# Nanobody substitutions against a metal-sulfur cluster biosynthetic enzyme

The target is a metal-sulfur cluster biosynthetic enzyme from Spirochaetia.

Target sequence: MSDETQNPQIDASAEPSAPESAPASGSTEASGPSAPGSQTETIDQIWKEIGTVADPEIGIAITELGLVYDVQLDGDRALVTMTLTSMGCPVGPQIQTAVHGACLRVEGIEDAEVEIVFSPPWNPREMASEEAQMMLGIY

Starting nanobody, numbered sequentially along the chain: QVQLQESGGGLVQAGGSLRLSCAASGSNFELYNVGWYRQAPGKQRELVAVIRFRGPDYADSVKGRFTISRDNAKNTVYLQMDSLRPEDTAVYYCNAEPITRPSLQYWGQGTQVTVSS

The predicted pose of the binder on its target:
């Protein structure tokens, strides 16, 4: 186990199509590639379509806000787990409907189930993208 | 944002067991999908196991032999590897992906596992 610029292995995995890493780097990787190997291409497409749904009061995509916690498949049915910015969010049903519609835009998806959860509680400082945090004024 | 430190690799005979650990600092693991990948020489890195929001998932090649678990109090994820085979020889990497941003990934430095026949 090499540990310092022990980066010999890091050089071997400098910018893997998956991983790298300098142990200290922890930085964001440029995205574009598929999600980690546990996700399917269909799940990636569902995430992309859900990313077109914005919170209508904030105007920021719900994926950028960090409101989507999980996307899975049960056959041709998408299973989405997400939260809202607050427990009493009045636009929750509207967002659920839009997410449902977004899932149906993905080829091969015949139905969707959108579950709202409040655990873990939404924390934009940890969950929203850096761009969304800037738009919300929380750096 | 999250920093990962792996440990527990080593040399073991076929049929033996090892437990890998991945400790996190800088952020809570419960906000991440956390998993293990491995890379044998000359091969591409492949998923071994991951704990997702709804529970663990495993590569077919390791189901029934490997178990992934999480200890939130210690901010640590474990990979218990039983019934090891020479084909399991690889560098094992911890990976963390925020549950809310799956395209963003953080990686550990890797720990070598060598299974002798």
């Amino acid at each position: 186990m090499s540990d310092e610029t022990q980066n010999p292995q890091i050089d071997a995995s400098a910018e893997p199509s998956a991983p790298e890493s300098a142990p200290a780097s922890g930085s964001t990787e440029a995205s574009g590639p598929s999600a980690p190997g546990s996700q399917t291409e269909t799940i990636d497409q569902i995430w992309k379509e859900i990313g077109t749904v914005a919170d209508p009061e904030i105007g920021i995509a719900i994926t950028e806000l960090g409101l989507v916690y999980d996307v899975q498949l049960d056959g041709d049915r998408a299973l989405v787990t997400m939260t809202l910015t607050s427990m009493g969010c009045p636009v929750g049903p509207q967002i659920q409907t839009a997410v449902h519609g977004a899932c149906l835009r993905v080829e091969g998806i015949e139905d969707a189930e959108v579950e709202i959860v409040f655990s873990p509680p939404w924390n934009p400082r940890e969950m929203a993208s850096e761009e969304a945090q800037m738009m919300l004024g929380i750096y | 944002q999250v920093q990962l430190q792996e440990s527990g690799g080593g040399l073991v005979q076929a049929g033996g067991s090892l437990r890998l650990s991945c400790a996190a600092s800088g952020s809570n693991f419960e906000l991440y999908n956390v998993g293990w990948y491995r890379q044998a020489p000359g091969k591409q890195r492949e998923l071994v196991a991951v704990i997702r929001f709804r529970g663990p998932d495993y590569a077919d090649s390791v189901k029934g032999r490997f178990t992934i678990s999480r200890d939130n109090a210690k901010n640590t994820v474990y990979l218990q590897m039983d019934s090891l085979r020479p084909e399991d020889t690889a560098v094992y990497y911890c990976n963390a992906e925020p549950i809310t941003r799956p395209s963003l990934q953080y990686w550990g430095q890797g720990t070598q596992v060598t299974v002798s026949s």

All structures and binding effects here are computed, and none has been measured.

## Variant 1

Q: What does R101T/P102G in CDR3 do to the starting nanobody?

A: It is predicted to diminish binding sharply. Originally, the binder's Pro102 rests against target Trp47, while its Arg101 grazes the stretch from Glu126 to Glu130. The variant has no reliable modelled placement, so its contacts cannot be read. The starting design remains the current lead.

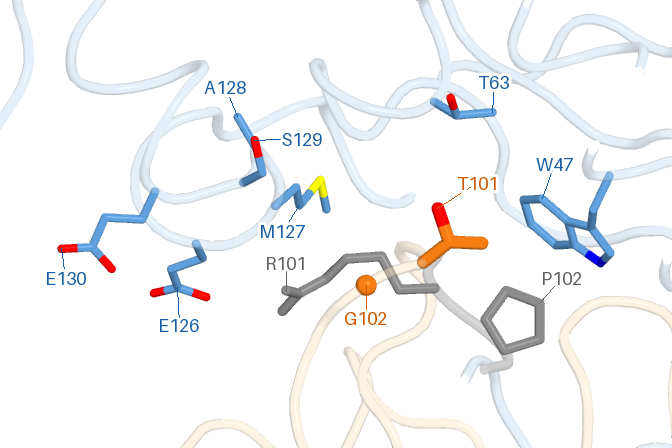
R101T/P102G near target Trp47 and Glu126 to Glu130, with old side chains gray, new ones orange and target residues blue. Only one of the repeated predictions is pictured each time, with dashes for its possible hydrogen bonds; the text counts only contacts that most of the models share.

## Variant 2

Q: How does R101W fare on its own?

A: It underperforms in silico and is dropped. The nanobody docks differently, with the new tryptophan against the target's helical Trp47. That aromatic contact apparently does not compensate for losing arginine or for the rearrangement.

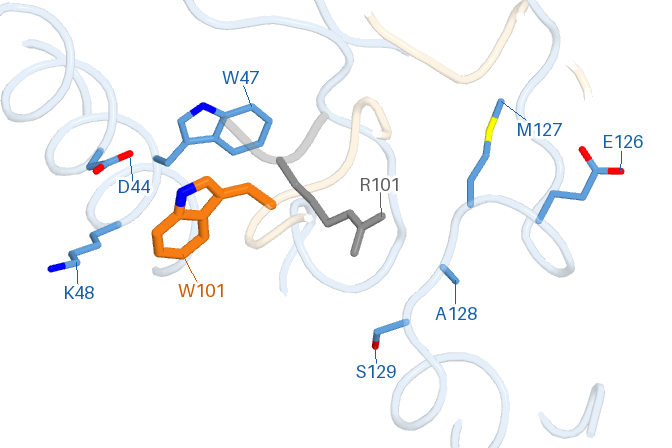
R101W with target Asp44, Trp47 and Glu126 to Ser129.

## Variant 3

Q: What follows from L31I/Q105E, in CDR1 and CDR3?

A: Predicted binding is essentially unchanged, so the current lead stays. In a different docking arrangement, Ile31 keeps leucine's contacts with target Pro120 and Glu126 and adds Met127. Gln105 only brushes target Glu29 and Ser34, and Glu105 finds no lasting partner.

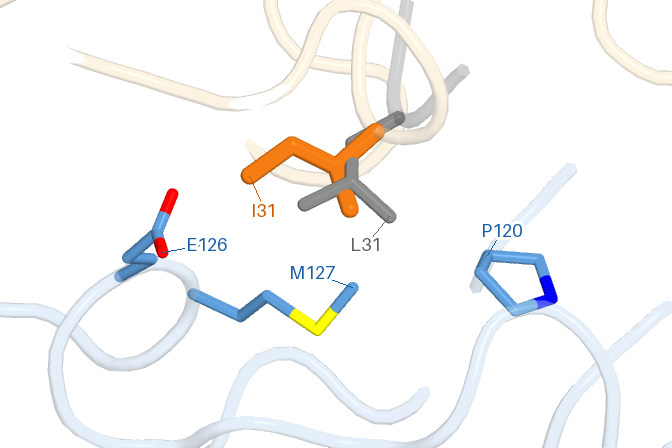
L31I beside target Pro120, Glu126 and Met127.

## Variant 4

Q: What is the effect of F53I/I99M, in CDR2 and CDR3?

A: The pair is predicted to boost binding greatly and becomes the current lead. Ile53 keeps phenylalanine's contacts with target strand residues Tyr69, Asp70 and Thr81 but gives up Val117 and Pro120. Met99 retains Tyr69 and also reaches Pro120.

As the nanobody resettles, its Arg52 forms a salt bridge with target Asp70 and lies against Gln72. A smaller residue at 53 and a longer, flexible one at 99 may fit this surface better, though their contributions are not separated here.

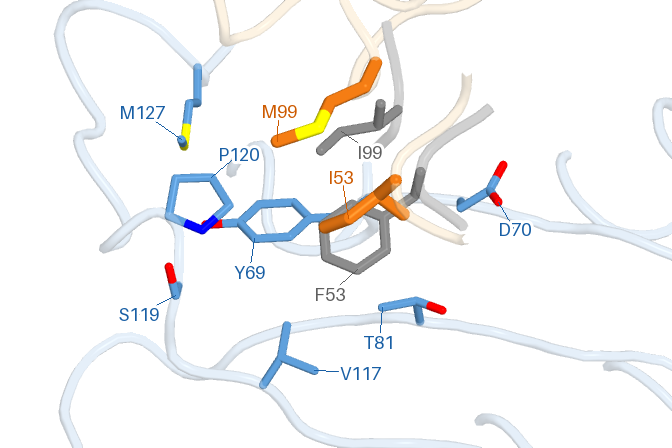
F53I/I99M among target Tyr69, Asp70, Thr81, Val117 and Pro120.

## Variant 5

Q: What happens with I53K in CDR2?

A: It is expected to reduce affinity severely and is discarded. Lys53 leaves isoleucine's site on target Tyr69, Asp70 and Thr81, moving to Val117 and Pro120 and hydrogen bonding to the Ser119 backbone. Nonpolar cover of the strands seems to matter more than this new bond.

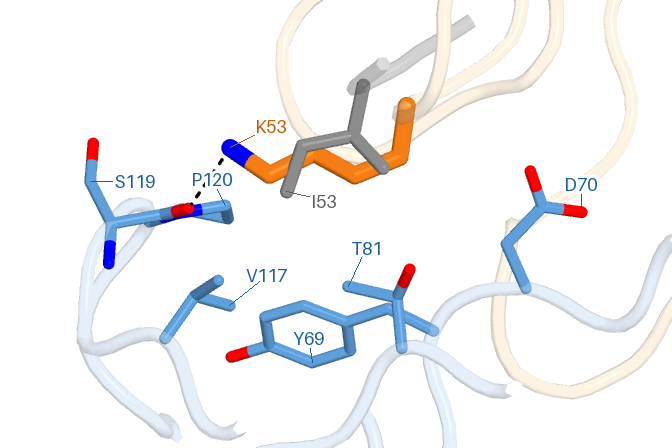
I53K with target Tyr69, Asp70, Thr81, Ser119 and Pro120.

## Variant 6

Q: How does R52K/S103R, in CDR2 and CDR3, compare with the current lead?

A: It is predicted to bind worse and is not kept. Arg52 pairs with target Asp70 and touches Gln72, whereas the shorter lysine only skims them. Arg103, replacing a serine with no regular partner, just grazes target Asp11. The lost salt bridge may contribute, but either substitution could be responsible.

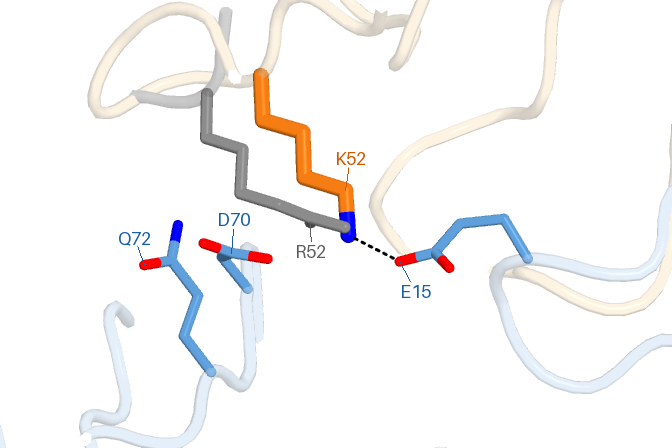
R52K near target Asp70 and Gln72.

## Variant 7

Q: What comes of N28S/P102V, in CDR1 and CDR3?

A: The variant performs about as well as the current lead in silico and is not adopted. Binder position 28 stays clear of the target. Val102 trades proline's contact with target Trp47 for Met127, Ala128 and Ser129. The binder's Arg101 takes over Trp47 and pairs with Asp44, while its Ser27 hydrogen bonds to Glu126. These gains bring no net advantage.

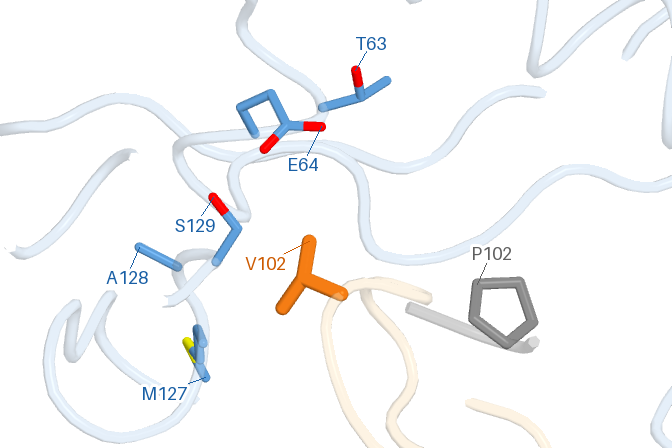
P102V near target Met127, Ala128 and Ser129, with the old binder laid onto the new pose.

## Variant 8

Q: What does S103Y do in CDR3?

A: It leaves predicted affinity about where it was, and the current lead stands. Unlike serine, tyrosine reaches the target, leaning on helical Asp44 and hydrogen bonding to it. Such a bond may only replace those both groups would make with water.

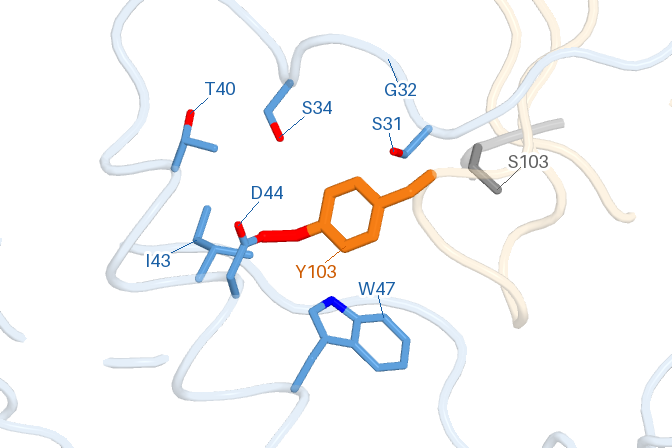
S103Y near target Ile43, Asp44 and Trp47.

## Variant 9

Q: How does the CDR3 pair M99I/Q105E perform?

A: It is predicted to destabilize the complex substantially and is set aside. Ile99 touches target Tyr69 and Pro120 as methionine does, and position 105 stays unengaged. However, the nanobody moves: its Ile53 loses Tyr69 and Asp70, and its Pro102 loses Trp47. New contacts from binder Glu30 to Pro120, and from Arg101 to Asp44 and Trp47, do not compensate.

Since Q105E was part of a neutral pair earlier, the branched isoleucine at 99 is the likelier cause, though this is unproven.

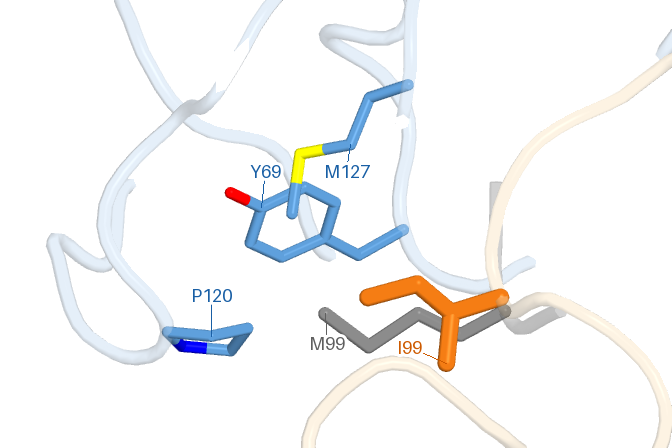
M99I beside target Tyr69, Pro120 and Met127.

## Variant 10

Q: What results from R54L/L104G, in CDR2 and CDR3?

A: Binding is predicted to be far worse, so neither substitution is retained. Arg54 hydrogen bonds to target Thr81 and forms a salt bridge with Glu115. Leucine touches Thr81 but can make neither bond. Binder Ile53 slides from Asp70 and Thr81 to Pro120, which binder Leu31 loses.

The missing arginine is a plausible cause. Position 104 has no persistent target contact in either form, but glycine there could also alter the loop.

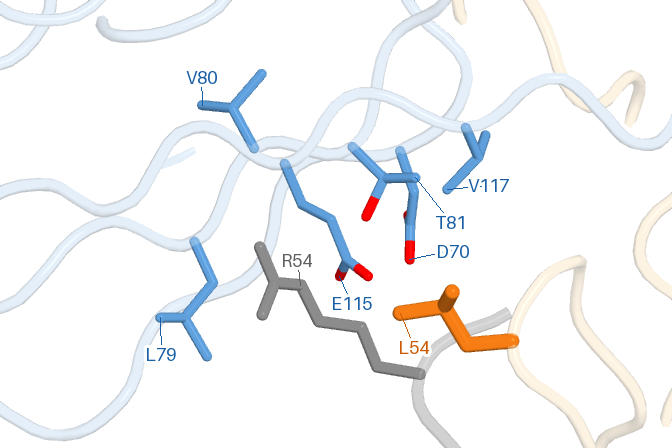
R54L with target Asp70, Thr81 and Glu115.

## Variant 11

Q: What is the outcome of S103G in CDR3?

A: It is expected to enhance affinity, and it becomes the current lead. Neither serine nor glycine holds a contact with the target, so contacts do not explain the gain. The nanobody adjusts its position, and glycine may allow a backbone turn that seats the neighboring residues better.

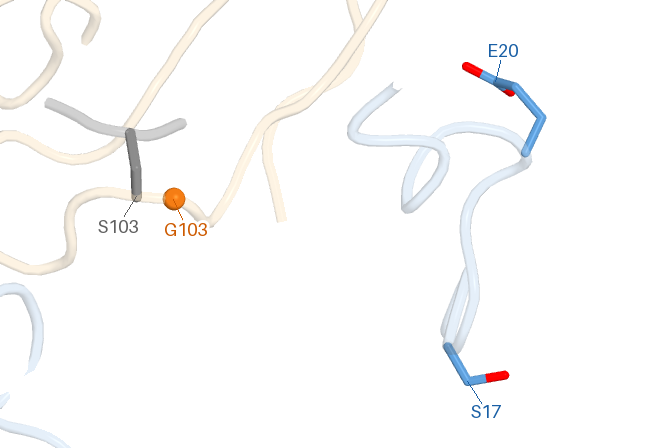
S103G with target Ser17 and Glu20.

## Variant 12

Q: How does R52S/R54Y in CDR2 fare?

A: It underperforms badly in silico and is dropped. Ser52 loses arginine's contacts with target Asp70 and Gln72. Tyr54 rests on Asp70 in place of arginine's contacts with Leu79, Thr81 and Glu115. Binder Ile53 also leaves its strand site.

Elsewhere, binder Leu31 gains target Met127 and Arg101 pairs with Glu64. Even so, removing both positive charges probably leaves CDR2 poorly matched to these acidic strands.

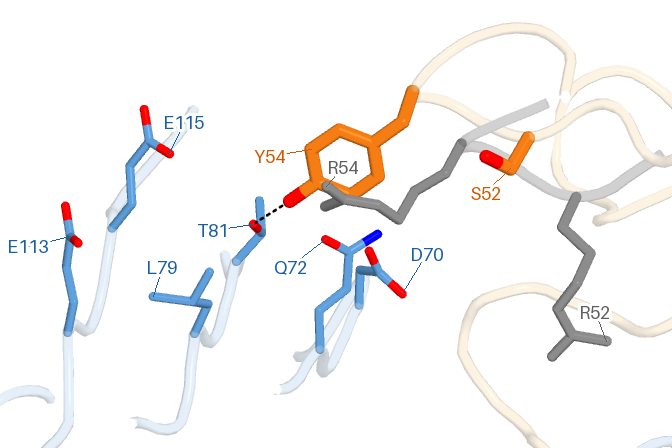
R52S/R54Y near target Asp70, Gln72, Thr81 and Glu115.

## Variant 13

Q: What does I53N do in CDR2?

A: It is predicted to diminish binding, and Ile53 stays. Asparagine gives up target Tyr69, Asp70 and Thr81 for a hydrogen bond to the Ser119 backbone. Lysine made a similar exchange, which suggests that polar side chains suit this site poorly, whether charged or neutral.

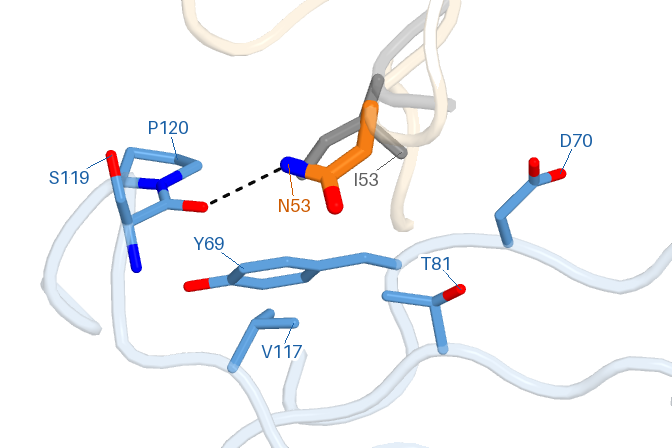
I53N with target Tyr69, Asp70, Thr81 and Ser119.

## Variant 14

Q: What is the effect of M99R in CDR3?

A: The complex is predicted to be strongly destabilized, so the current lead is unchanged. Arg99 keeps target Tyr69 but loses Pro120, and the nanobody binds in another orientation. A charged tip probably fits poorly between these two rings, where methionine offers a flexible, nonpolar chain.

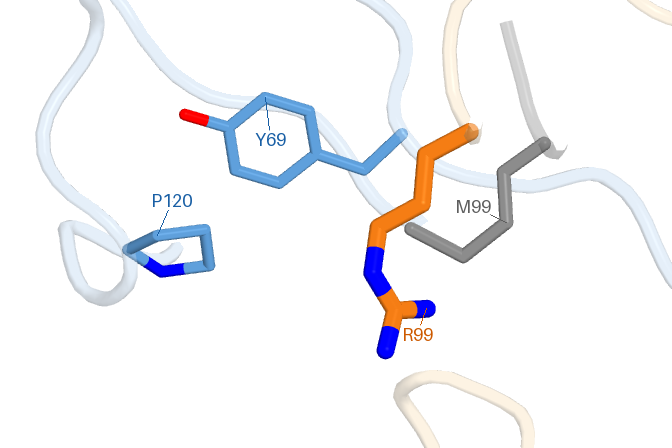
M99R beside target Tyr69 and Pro120.

## Variant 15

Q: How does L31I/P102L, in CDR1 and CDR3, compare?

A: It outperforms the current lead in silico and takes its place. The docking changes, with Ile31 adding target Met127 to leucine's Pro120 and Glu126. Leu102 leaves proline's partner Trp47 for Glu64, Ala128 and Ser129, while binder Arg101 now lies against Trp47 and pairs with Asp44.

L31I and P102V each appeared in a neutral pair earlier. Leucine's longer reach may therefore matter, but neither substitution is tested alone.

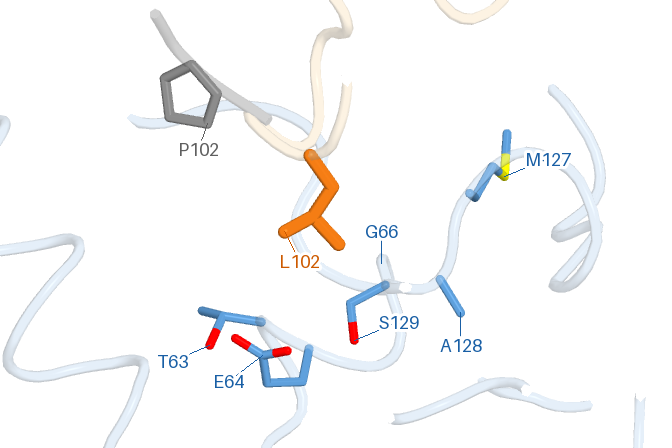
P102L near target Glu64, Ala128 and Ser129, with the old binder laid onto the new pose.

## Variant 16

Q: What follows from E30T/R52K, in CDR1 and CDR2?

A: No appreciable change in binding is predicted, and the pair is not carried forward. Thr30 only brushes target Pro120, which Glu30 lies against, and Lys52 replaces the salt bridge to Asp70 with a glancing contact. That bridge thus appears dispensable here, which cautions against blaming R52K alone in variant 6.

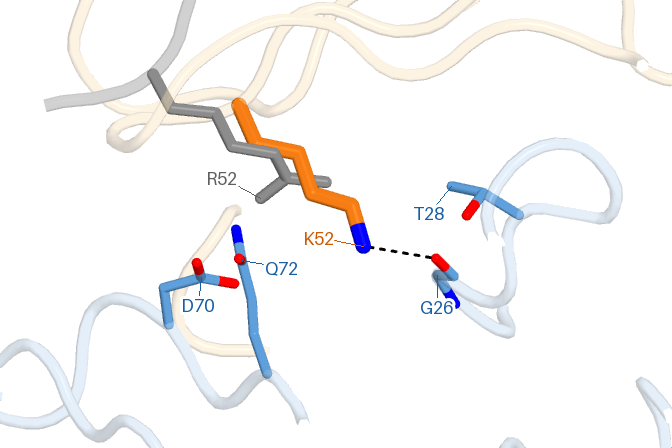
R52K with target Asp70 and Gln72.

## Variant 17

Q: What happens with R101S in CDR3?

A: It is expected to reduce affinity drastically and is discarded. Arg101 forms a salt bridge with target Asp44 and rests against Trp47. Serine lacks both the charge and the reach for this, and the variant has no dependable modelled placement.

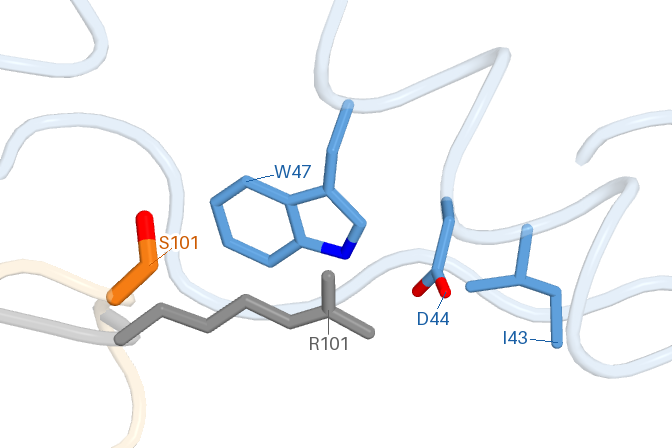
R101S near target Ile43, Asp44 and Trp47, with the variant laid onto the earlier design's pose.

## What the target wants

The best design is variant 15, which carries L31I/F53I/I99M/P102L/S103G. It is predicted to bind far better than the starting nanobody, with a confidently modelled interface.

Final sequence: QVQLQESGGGLVQAGGSLRLSCAASGSNFEIYNVGWYRQAPGKQRELVAVIRIRGPDYADSVKGRFTISRDNAKNTVYLQMDSLRPEDTAVYYCNAEPMTRLGLQYWGQGTQVTVSS

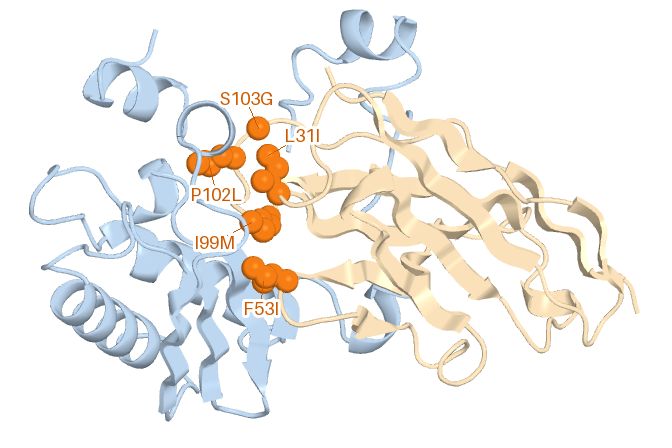
The whole final complex, with the target pale blue, the binder pale orange and side chains that differ from the start as orange spheres.

The predictions favor a nonpolar center. Binder Ile53 covers target Tyr69, Asp70 and Thr81, Met99 spans Tyr69 and Pro120, and Thr100 rests on Gly66 and Tyr69. Beside them, binder Glu30 meets Pro120, Ile31 covers Pro120, Glu126 and Met127, and Leu102 reaches Glu64, Ala128 and Ser129.

Around this center, they favor arginines facing acidic target residues. Arg101 engages Asp44 and Trp47, and Arg54 bonds to Thr81 and Glu115, although Arg54 is only ever replaced alongside another residue. Arg52 pairs with Asp70, but lysine is tolerated there in one pairing. At binder position 103, glycine does best despite having no target partner.

The predictions argue against polar residues at 53, arginine and probably isoleucine at 99, and replacing the arginines at 54 or 101 with uncharged side chains. They also give little reason to trade a well-fitted nonpolar contact for an extra hydrogen bond.